Shaping a nanobody against bacteriohemerythrin

The target is bacteriohemerythrin from Methylococcus capsulatus: MALMTWTAAEFGTNVGFADDQHKTIFDMVNKLHDTAATGNRSEIGKQLDALIDYVVMHFKSEETEMQKKGYADFAAHKAEHDKLVGVCADLQKKFHAGEAEVNQDTTRFVRDWLVNHIPKVDKLYGPCLSA

The starting binder is a nanobody (VHH): QWQLVESGGGLVQAGGSLRLSCTASGFTIRRYILGWYRQTAGNEREWVAFIFRNGGTEYADSVKGRFTISRDNAKNTVYLQMNSLKPEDTAVYYCAAFNASDPDSEHWGQGTPVTVSS

Modelled complex:
């Protein structure tokens, strides 16, 4: 069973690009979760880098649209994004330096962040961004 | 000192094509996510396309199937091939570079205007 499954009921934002990008993130987290169990550091590193790049781009996409539409809670929403990016950048640096590992607890942390952020924070922009 | 310089903008008839280029100096694009944005008169910027370090791409719905982003790390250049242009594509186009490991390390070009006449 996949670590994460996207459903419209739980994760739908009514913003088409965001829903599509969220699905891609889920797929990347699921893939990294399975690869983390293998211990293949080379492959783990490639997938970690790809996931972090995609998340940064995804946040830029949401933030640009929030600014374009004048979303009232943009600053608070961006602050949550910036906090995760900081955590990911620190992990990425330490992983490539041999100072941290990426295992299945790592991907469970990312899952937990997404399942709290998307339904509770992203969905709030739906009425503004879909109008 | 770093710089991003866009070129290739201009006036084109609807249905036509343009190829935008953006060349970096003072830094190498290899470690950056690259993007194209655009700004229409009286509006905020909107994202158009991104290309990742691994070559993967993402497009805004409004340009999917018509625009193609590409990168040439050896030439320190990112491109936007714009086909089947529409009047609503009229905008100033900006390239940008982002580093995932340093979010304060964000670079922007000065923009190149594109006008699509009907």
């Amino acid at each position: 069973m996949a670590l994460m499954t996207w459903t419209a009921a739980e994760f739908g934002t009514n913003v088409g690009f965001a829903d599509d990008q969220h699905k891609t993130i889920f797929d990347m987290v699921n893939k990294l979760h399975d690869t983390a169990a293998t211990g293949n550091r080379s492959e783990i590193g490639k997938q970690l880098d790809a996931l972090i790049d995609y998340v940064v781009m995804h946040f830029k996409s949401e933030e640009t649209e929030m600014q374009k539409k004048g979303y009232a809670d943009f600053a608070a929403h961006k602050a949550e994004h910036d906090k995760l990016v900081g955590v990911c950048a620190d992990l990425q640096k330490k992983f490539h330096a041999g100072e941290a590992e990426v295992n299945q607890d790592t991907t469970r942390f990312v899952r937990d962040w997404l399942v709290n952020h998307i339904p509770k924070v992203d969905k709030l922009y739906g009425p503004c961004l879909s109008a | 000192q770093w710089q991003l310089v866009e070129s290739g903008g201009g006036l084109v008839q609807a249905g036509g094509s343009l190829r935008l280029s953006c060349t970096a100096s003072g830094f190498t694009i290899r470690r950056y996510i690259l993007g194209w944005y655009r700004q229409t008169a009286g509006n905020e910027r909107e994202w158009v396309a991104f290309i990742f370090r691994n070559g993967g791409t993402e497009y805004a719905d409004s340009v999917k199937g018509r625009f193609t982003i590409s990168r040439d790390n050896a030439k320190n250049t990112v491109y936007l091939q714009m086909n089947s242009l529409k009047p609503e594509d009229t905008a100033v186009y900006y390239c940008a570079a982002f580093n995932a490991s340093d979010p304060d390390s964000e670079h922007w070009g000065q923009g190149t205007p594109v006008t699509v006449s009907s």

Residues are numbered sequentially along each chain, not by an antibody scheme. Every structure and outcome here comes from prediction, and none has been measured.

The site is a helical surface where the target's nonpolar Val56 and Met57, with Tyr54 beside them, lie between charged Asp53 and Lys60. The binder covers this stretch with Ile33 from CDR1, Phe50, Phe52 and Glu58 from CDR2, and Phe98 from CDR3. Its framework also takes part, with Trp47 resting on target Phe17, Ser61 and Thr64. Binder Arg53, Glu106 and Glu46 form salt bridges to target Asp53, Lys60 and Lys68, respectively. Each mutant is made from, and compared with, the best design so far, called the baseline.

S101A, in CDR3, is slightly superior by the score. Binder Ser101 hydrogen-bonds to target Gln92, whereas alanine only grazes Gln92 and Ala89. The bond may be worth little, as is common for polar groups that water can satisfy equally well. This mutant becomes the baseline.

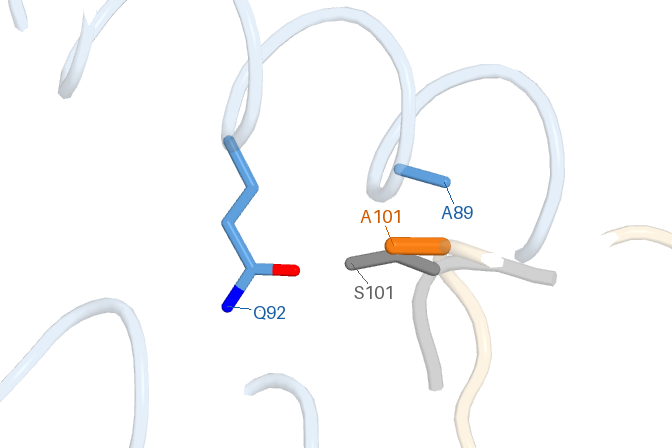
S101A beside target Ala89 and Gln92, with the old side chain in gray, the new one in orange and target residues in blue. The close-ups each come from a single predicted structure, whose polar contacts are dashed; the discussion ignores those that don't recur across predictions.

I33L+F50S is predicted to impair binding. Leu33 keeps the isoleucine's contacts with target Asp53 and Val56 and adds Met57, but Ser50 scarcely reaches Met57, which the phenylalanine covered. Binder Trp47 trades target Phe17 for Met57, and binder Arg53 gains a salt bridge to target Asp49. Losing the ring over the methionine is a plausible cost, though the two edits cannot be separated. Neither is kept.

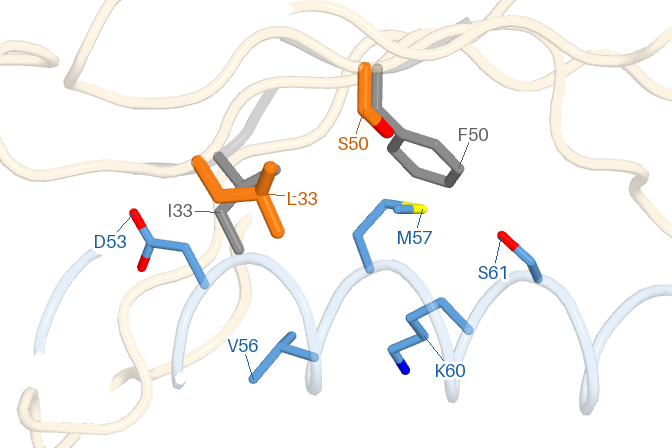
I33L+F50S with target Asp53, Val56, Met57, Lys60 and Ser61.

F98Q is computed to be unfavorable. Binder Phe98 lies against target Lys60, and glutamine touches both Lys60 and Met57. Around it, binder Ile33 shifts from target Val56 to Met57, binder Tyr37 leaves target Thr64 and binder Glu58 leaves Met57, while binder Asp61 gains a hydrogen bond to the backbone of target Phe17. A ring probably suits the lysine's hydrocarbon stem better than a polar amide does. Phe98 stays.

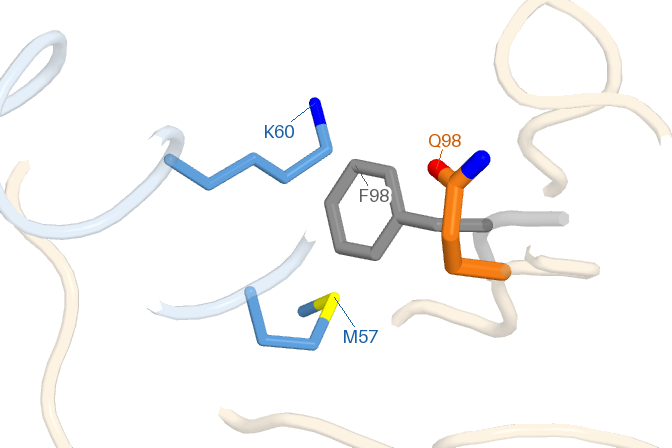
F98Q next to target Met57 and Lys60.

With I33R, the modelled interface deteriorates sharply. Isoleucine sits against target Asp53 and Val56, but the mutant cannot be placed reliably on the target, so it has no contacts to interpret. Although arginine might seem a partner for the aspartate, it is probably too long and too polar for the space beside the valine. The baseline is unchanged.

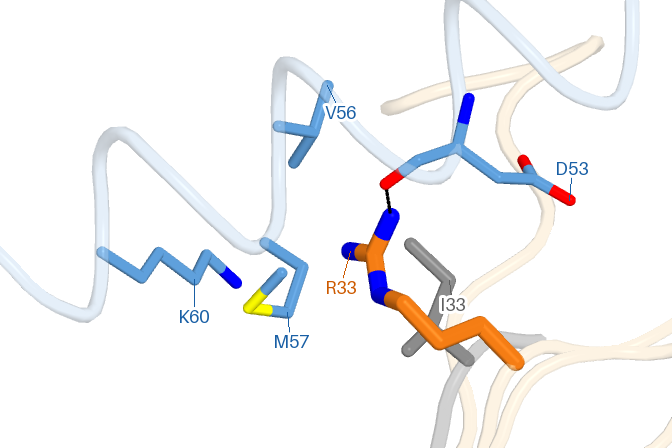
I33R among target Asp53, Val56, Met57 and Lys60.

E58P+F98I is far inferior by the score. In the baseline, binder Glu58 hydrogen-bonds to target Tyr54 and leans on Met57, while binder Phe98 covers target Lys60. The mutant yields no trustworthy complex. Proline could distort the strand at the end of CDR2, and branched isoleucine could fit poorly in place of the ring. Either may be responsible, and both are dropped.

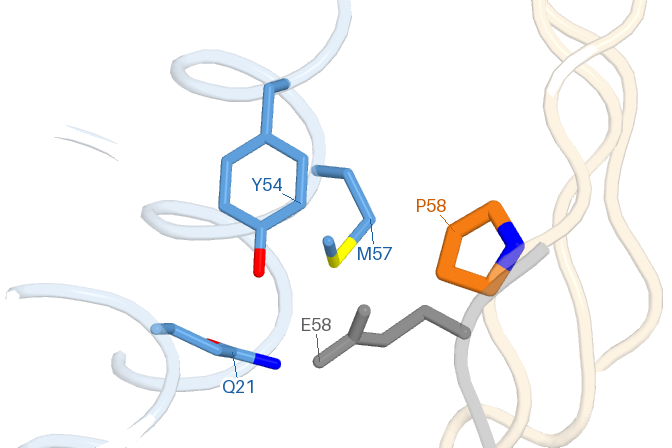
E58P with target Gln21, Tyr54 and Met57.

A100L, in CDR3, is predicted to impair binding severely. Alanine only brushes target Ile52, Val56, Val85 and Ala89, and leucine presses on the last three. Binder Arg53 also gains a hydrogen bond to the backbone of target Asp49, while binder Tyr37 loses target Thor64. These contacts do not explain so large a penalty, although the bigger side chain may wedge the surfaces out of their preferred fit. Alanine is retained.

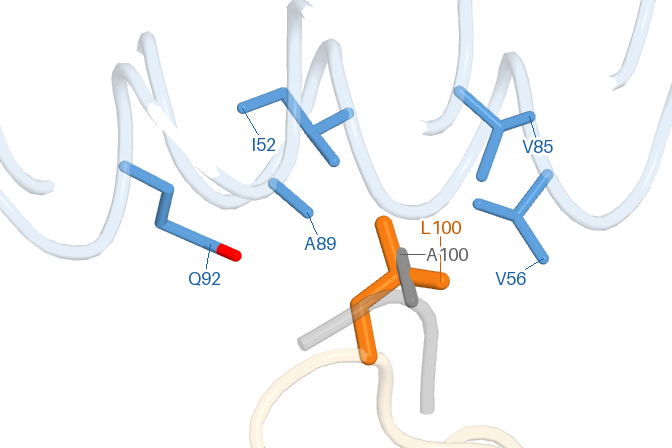
A100L facing target Ile52, Val56, Val85 and Ala89.

E58N leaves predicted binding about the same. Asparagine preserves the hydrogen bond to target Tyr54 and the contact with Met57, and adds a bond to Gln21. Binder Pro103 also meets target Val85. The negative charge at binder position 58 thus appears dispensable, but with no clear gain the edit is not adopted.

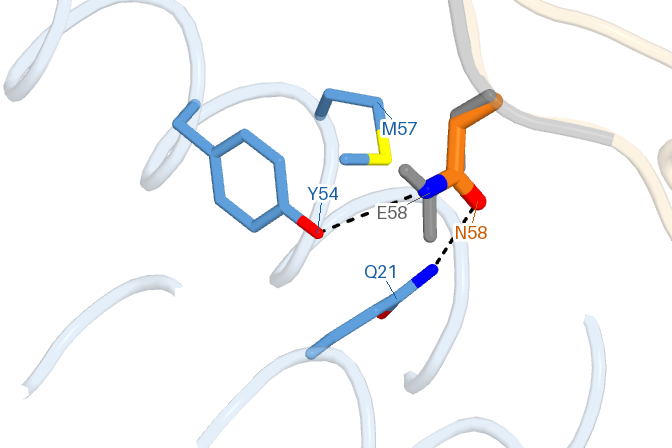
E58N beside target Gln21, Tyr54 and Met57.

I33Y+A101Y is computed to be strongly unfavorable. Large rings replace an isoleucine seated on target Asp53 and Val56 and an alanine near target Ala89 and Gln92, and no dependable binding mode emerges. Crowding at binder position 33 would agree with the arginine result, but Tyr101 could contribute too. The baseline stands.

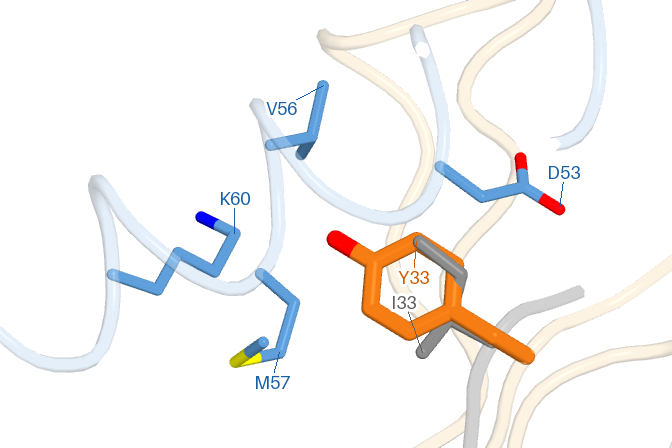
I33Y with target Asp53, Val56, Met57 and Lys60.

For I33R+R53K, the prediction is greatly impaired binding. Both original residues meet target Asp53, Ile33 through close contact and Arg53 through a salt bridge, and the mutant's placement is too uncertain to read. Lysine conserves the positive charge, and I33R was already very damaging alone, so little can be learned about R53K. The pair is discarded.

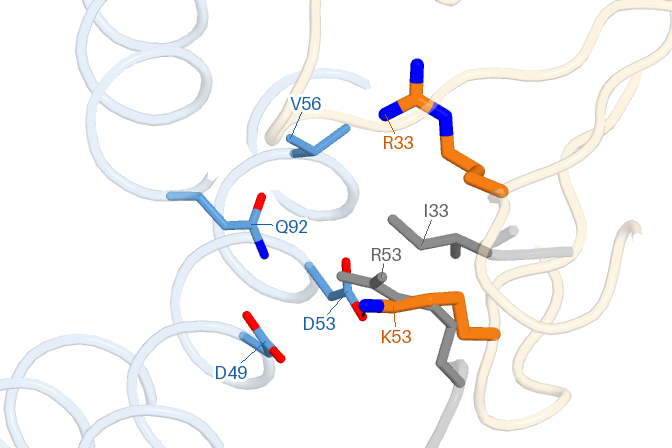
I33R+R53K near target Asp49, Asp53, Val56 and Gln92.

R30S+A101S is roughly level with the baseline by the score. Binder position 30, in CDR1, has no lasting contact with either side chain. Ser101 recovers its hydrogen bond to target Gln92, binder Pro103 picks up target Val85, and binder Tyr37 loses target Thor64. The result fits the idea that the Gln92 bond matters little. Neither edit is carried forward.

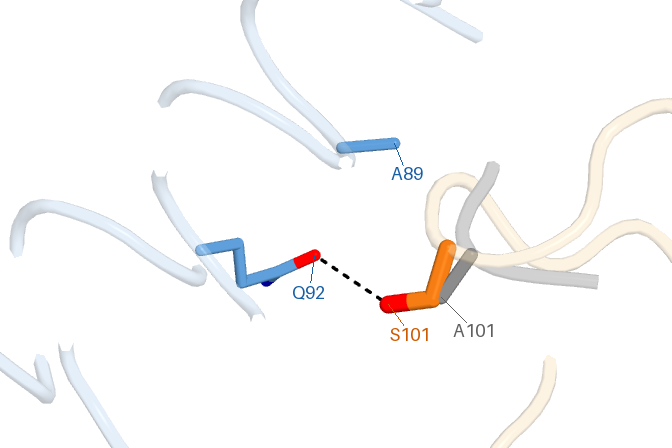
A101S beside target Ala89 and Gln92.

With P103Y+D104Y, the modelled interface improves. Neither original CDR3 residue holds a steady contact. Tyr103 now lies against target Val56, Lys60 and Val85, hydrogen-bonds to Glu63, and uses its backbone to bond to Lys60. Tyr104 rests on target Asp82 and bonds to its backbone. Binder Phe98 and Ala100 also settle onto target Val56 and Ala89, respectively. Tyrosine seems suited to this mixed surface, since its ring can cover nonpolar atoms while its hydroxyl serves a polar partner. The credit belongs to the pair, which enters the baseline.

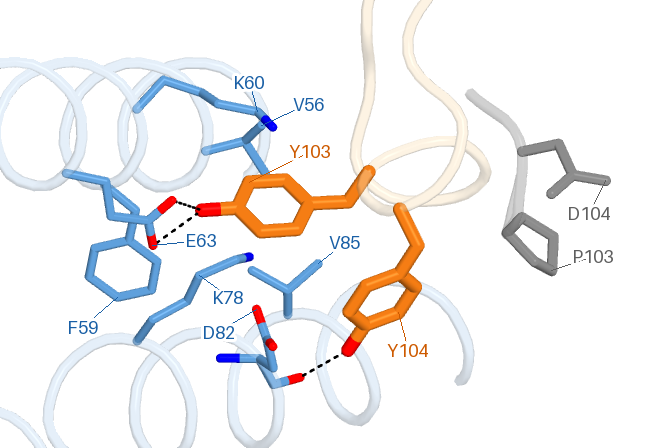
P103Y+D104Y, with the old binder laid onto the new pose, among target Val56, Lys60, Glu63, Asp82 and Val85.

E106D, in CDR3, is computed to be about neutral. Aspartate is one methylene shorter than glutamate but still forms the salt bridge to target Lys60, whose flexibility may absorb the difference. The baseline keeps Glu106.

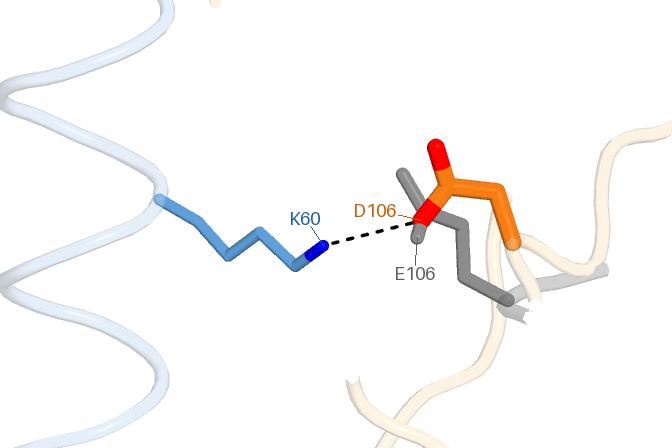
E106D next to target Lys60.

F52K+A100L is far inferior by the score. Binder Phe52 covers target Asp53, Tyr54 and Met57, and binder Ala100 contacts target Ala89, but the mutant finds no convincing orientation. A charge beside the methionine may be costly. However, A100L alone was very unfavorable in an earlier baseline, so the lysine's share is unknown. Both edits are set aside.

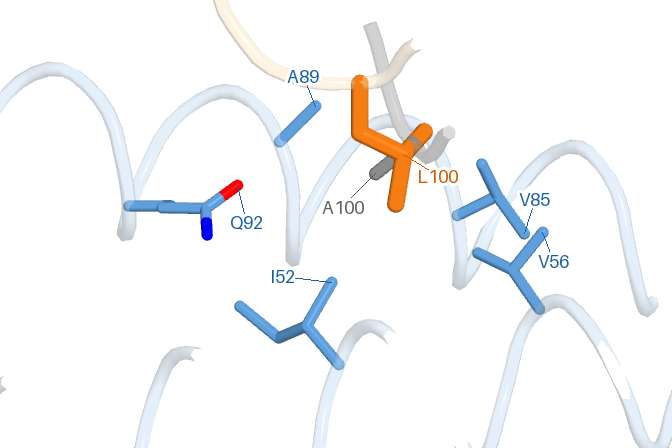
A100L with target Ile52, Val56, Val85, Ala89 and Gln92.

R31D, in CDR1, makes little difference to predicted binding. Neither side chain engages the target consistently, which probably explains why a charge reversal is tolerated. The salt bridge from binder Glu106 to target Lys60 disappears without evident cost, suggesting that it is not essential. Arg31 remains.

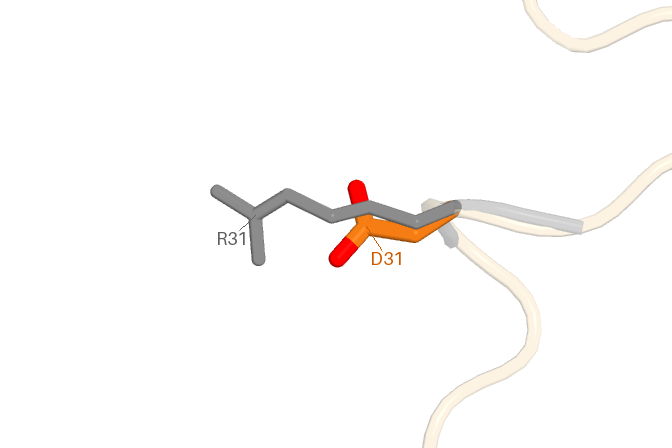
R31D, with no target residue close enough to be drawn.

Under Y103N+E106R, the modelled interface deteriorates greatly. Asn103 hydrogen-bonds to target Lys60 and Asp82 and still touches Val85, but it gives up the ring's cover of Val56 and Lys60 and the bond to Glu63. Arg106 loses the salt bridge and finds no steady partner, and binder Glu44 leaves target Lys68. Lost nonpolar contact and a positive charge near Lys60 could both contribute, and the new hydrogen bonds do not compensate. The mutant is not kept.

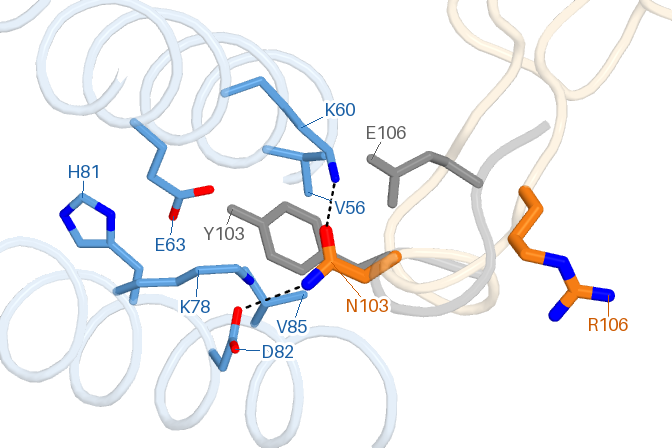
Y103N+E106R among target Val56, Lys60, Glu63, Asp82 and Val85.

E58S+Y104N is on a par with the baseline by the score. Ser58 still touches target Met57 but lacks the hydrogen bonds to Gln21 and Tyr54 that glutamate makes in this baseline. Asn104 replaces the ring's contact on target Asp82 with hydrogen bonds to Lys78 and Asp82, while binder Tyr103 adds close contact with target Phe59 and Glu63. Unless opposing effects cancel, both edited positions are tolerant, which hints that Tyr103 is the more important tyrosine. The baseline holds.

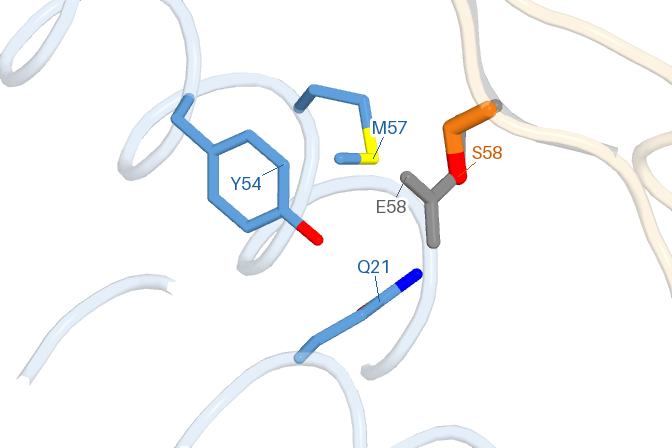
E58S with target Gln21, Tyr54 and Met57.

F52L+E106D is predicted to improve binding slightly. Leu52 meets the same target residues as phenylalanine, namely Asp53, Tyr54 and Met57, and Asp106 maintains the salt bridge to target Lys60. Since E106D alone was neutral on this baseline, the small gain probably comes from leucine or from the combination, though the unchanged contacts do not show why. Both edits join the baseline.

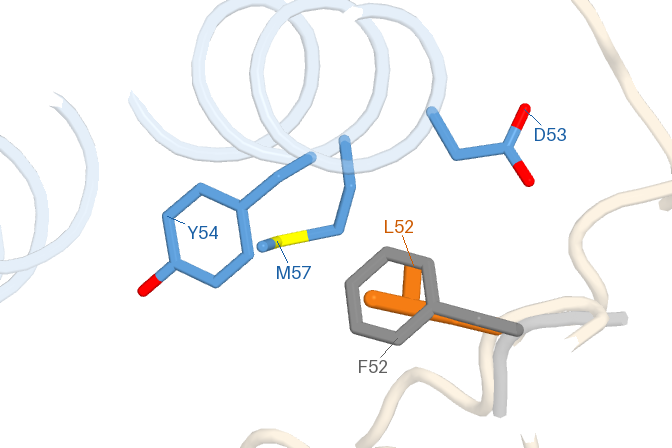
F52L against target Asp53, Tyr54 and Met57.

F50T+Y103L is computed to be highly unfavorable. Thr50 still reaches target Met57. Leu103 retains target Asp82 and Val85 but loses Val56, Lys60 and Glu63, including both hydrogen bonds. Binder Trp47 also comes away from target Phe17 and Ser61, and binder Leu52 from target Asp53. Each edit removes a ring, so the cause is ambiguous, but the smaller residues apparently cannot sustain the same fit. Neither is adopted.

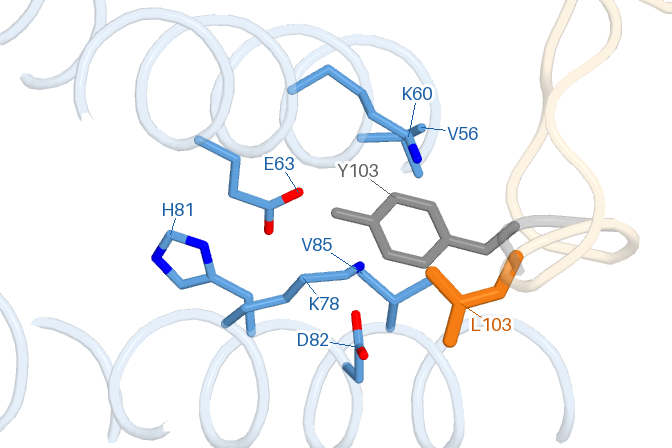
Y103L with target Val56, Lys60, Glu63, Asp82 and Val85.

The best design overall carries F52L+S101A+P103Y+D104Y+E106D. It is far superior to the start by the score, and its interface is predicted with confidence.

Its sequence is: QWQLVESGGGLVQAGGSLRLSCTASGFTIRRYILGWYRQTAGNEREWVAFILRNGGTEYADSVKGRFTISRDNAKNTVYLQMNSLKPEDTAVYYCAAFNAADYYSDHWGQGTPVTVSS

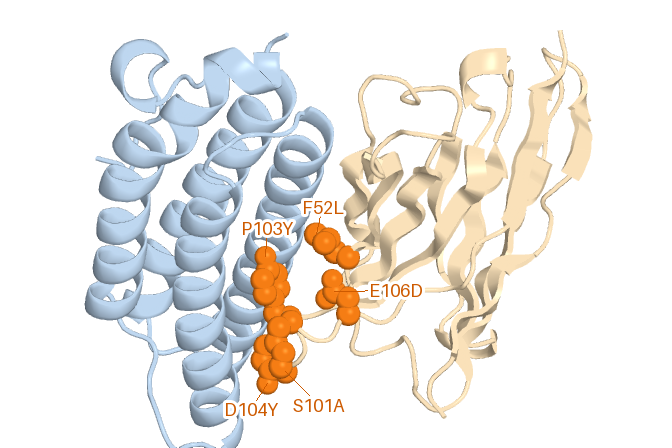
The whole final complex, with the target in pale blue, the binder in pale orange and side chains that differ from the start as orange spheres.

The predictions favor a binder that covers target Val56, Met57 and Lys60 with well-fitted nonpolar side chains and extends toward Val85. On the binder, this means a compact hydrophobe such as Ile33, leucine or phenylalanine at 52, and phenylalanine at 98. Phe50 and Tyr103 also appear valuable, though both were changed only in paired edits. Tyr103 matches the site particularly well, spanning the target's two valines while bonding to its Lys60 and Glu63.

Around this center, the favored model keeps the binder's framework contacts through Tyr37, Glu44, Glu46 and Trp47, which no edit tests. It also pairs binder Arg53 with target Asp53, and an acid at binder position 106 with target Lys60, although that bridge can lapse without clear harm. Binder positions 100 and 101 fare best when small, while 30, 31, 58 and 104 accept the polar replacements tried.

The predictions argue against arginine at binder position 33, glutamine at 98 and leucine at 100. Less directly, they discourage a large ring at 33, proline at 58, a positive charge at 106, and removing the rings at 50 and 103. Added contacts alone are a poor guide on this surface, where predicted binding seems to depend on matching each side chain's size and polarity to its place.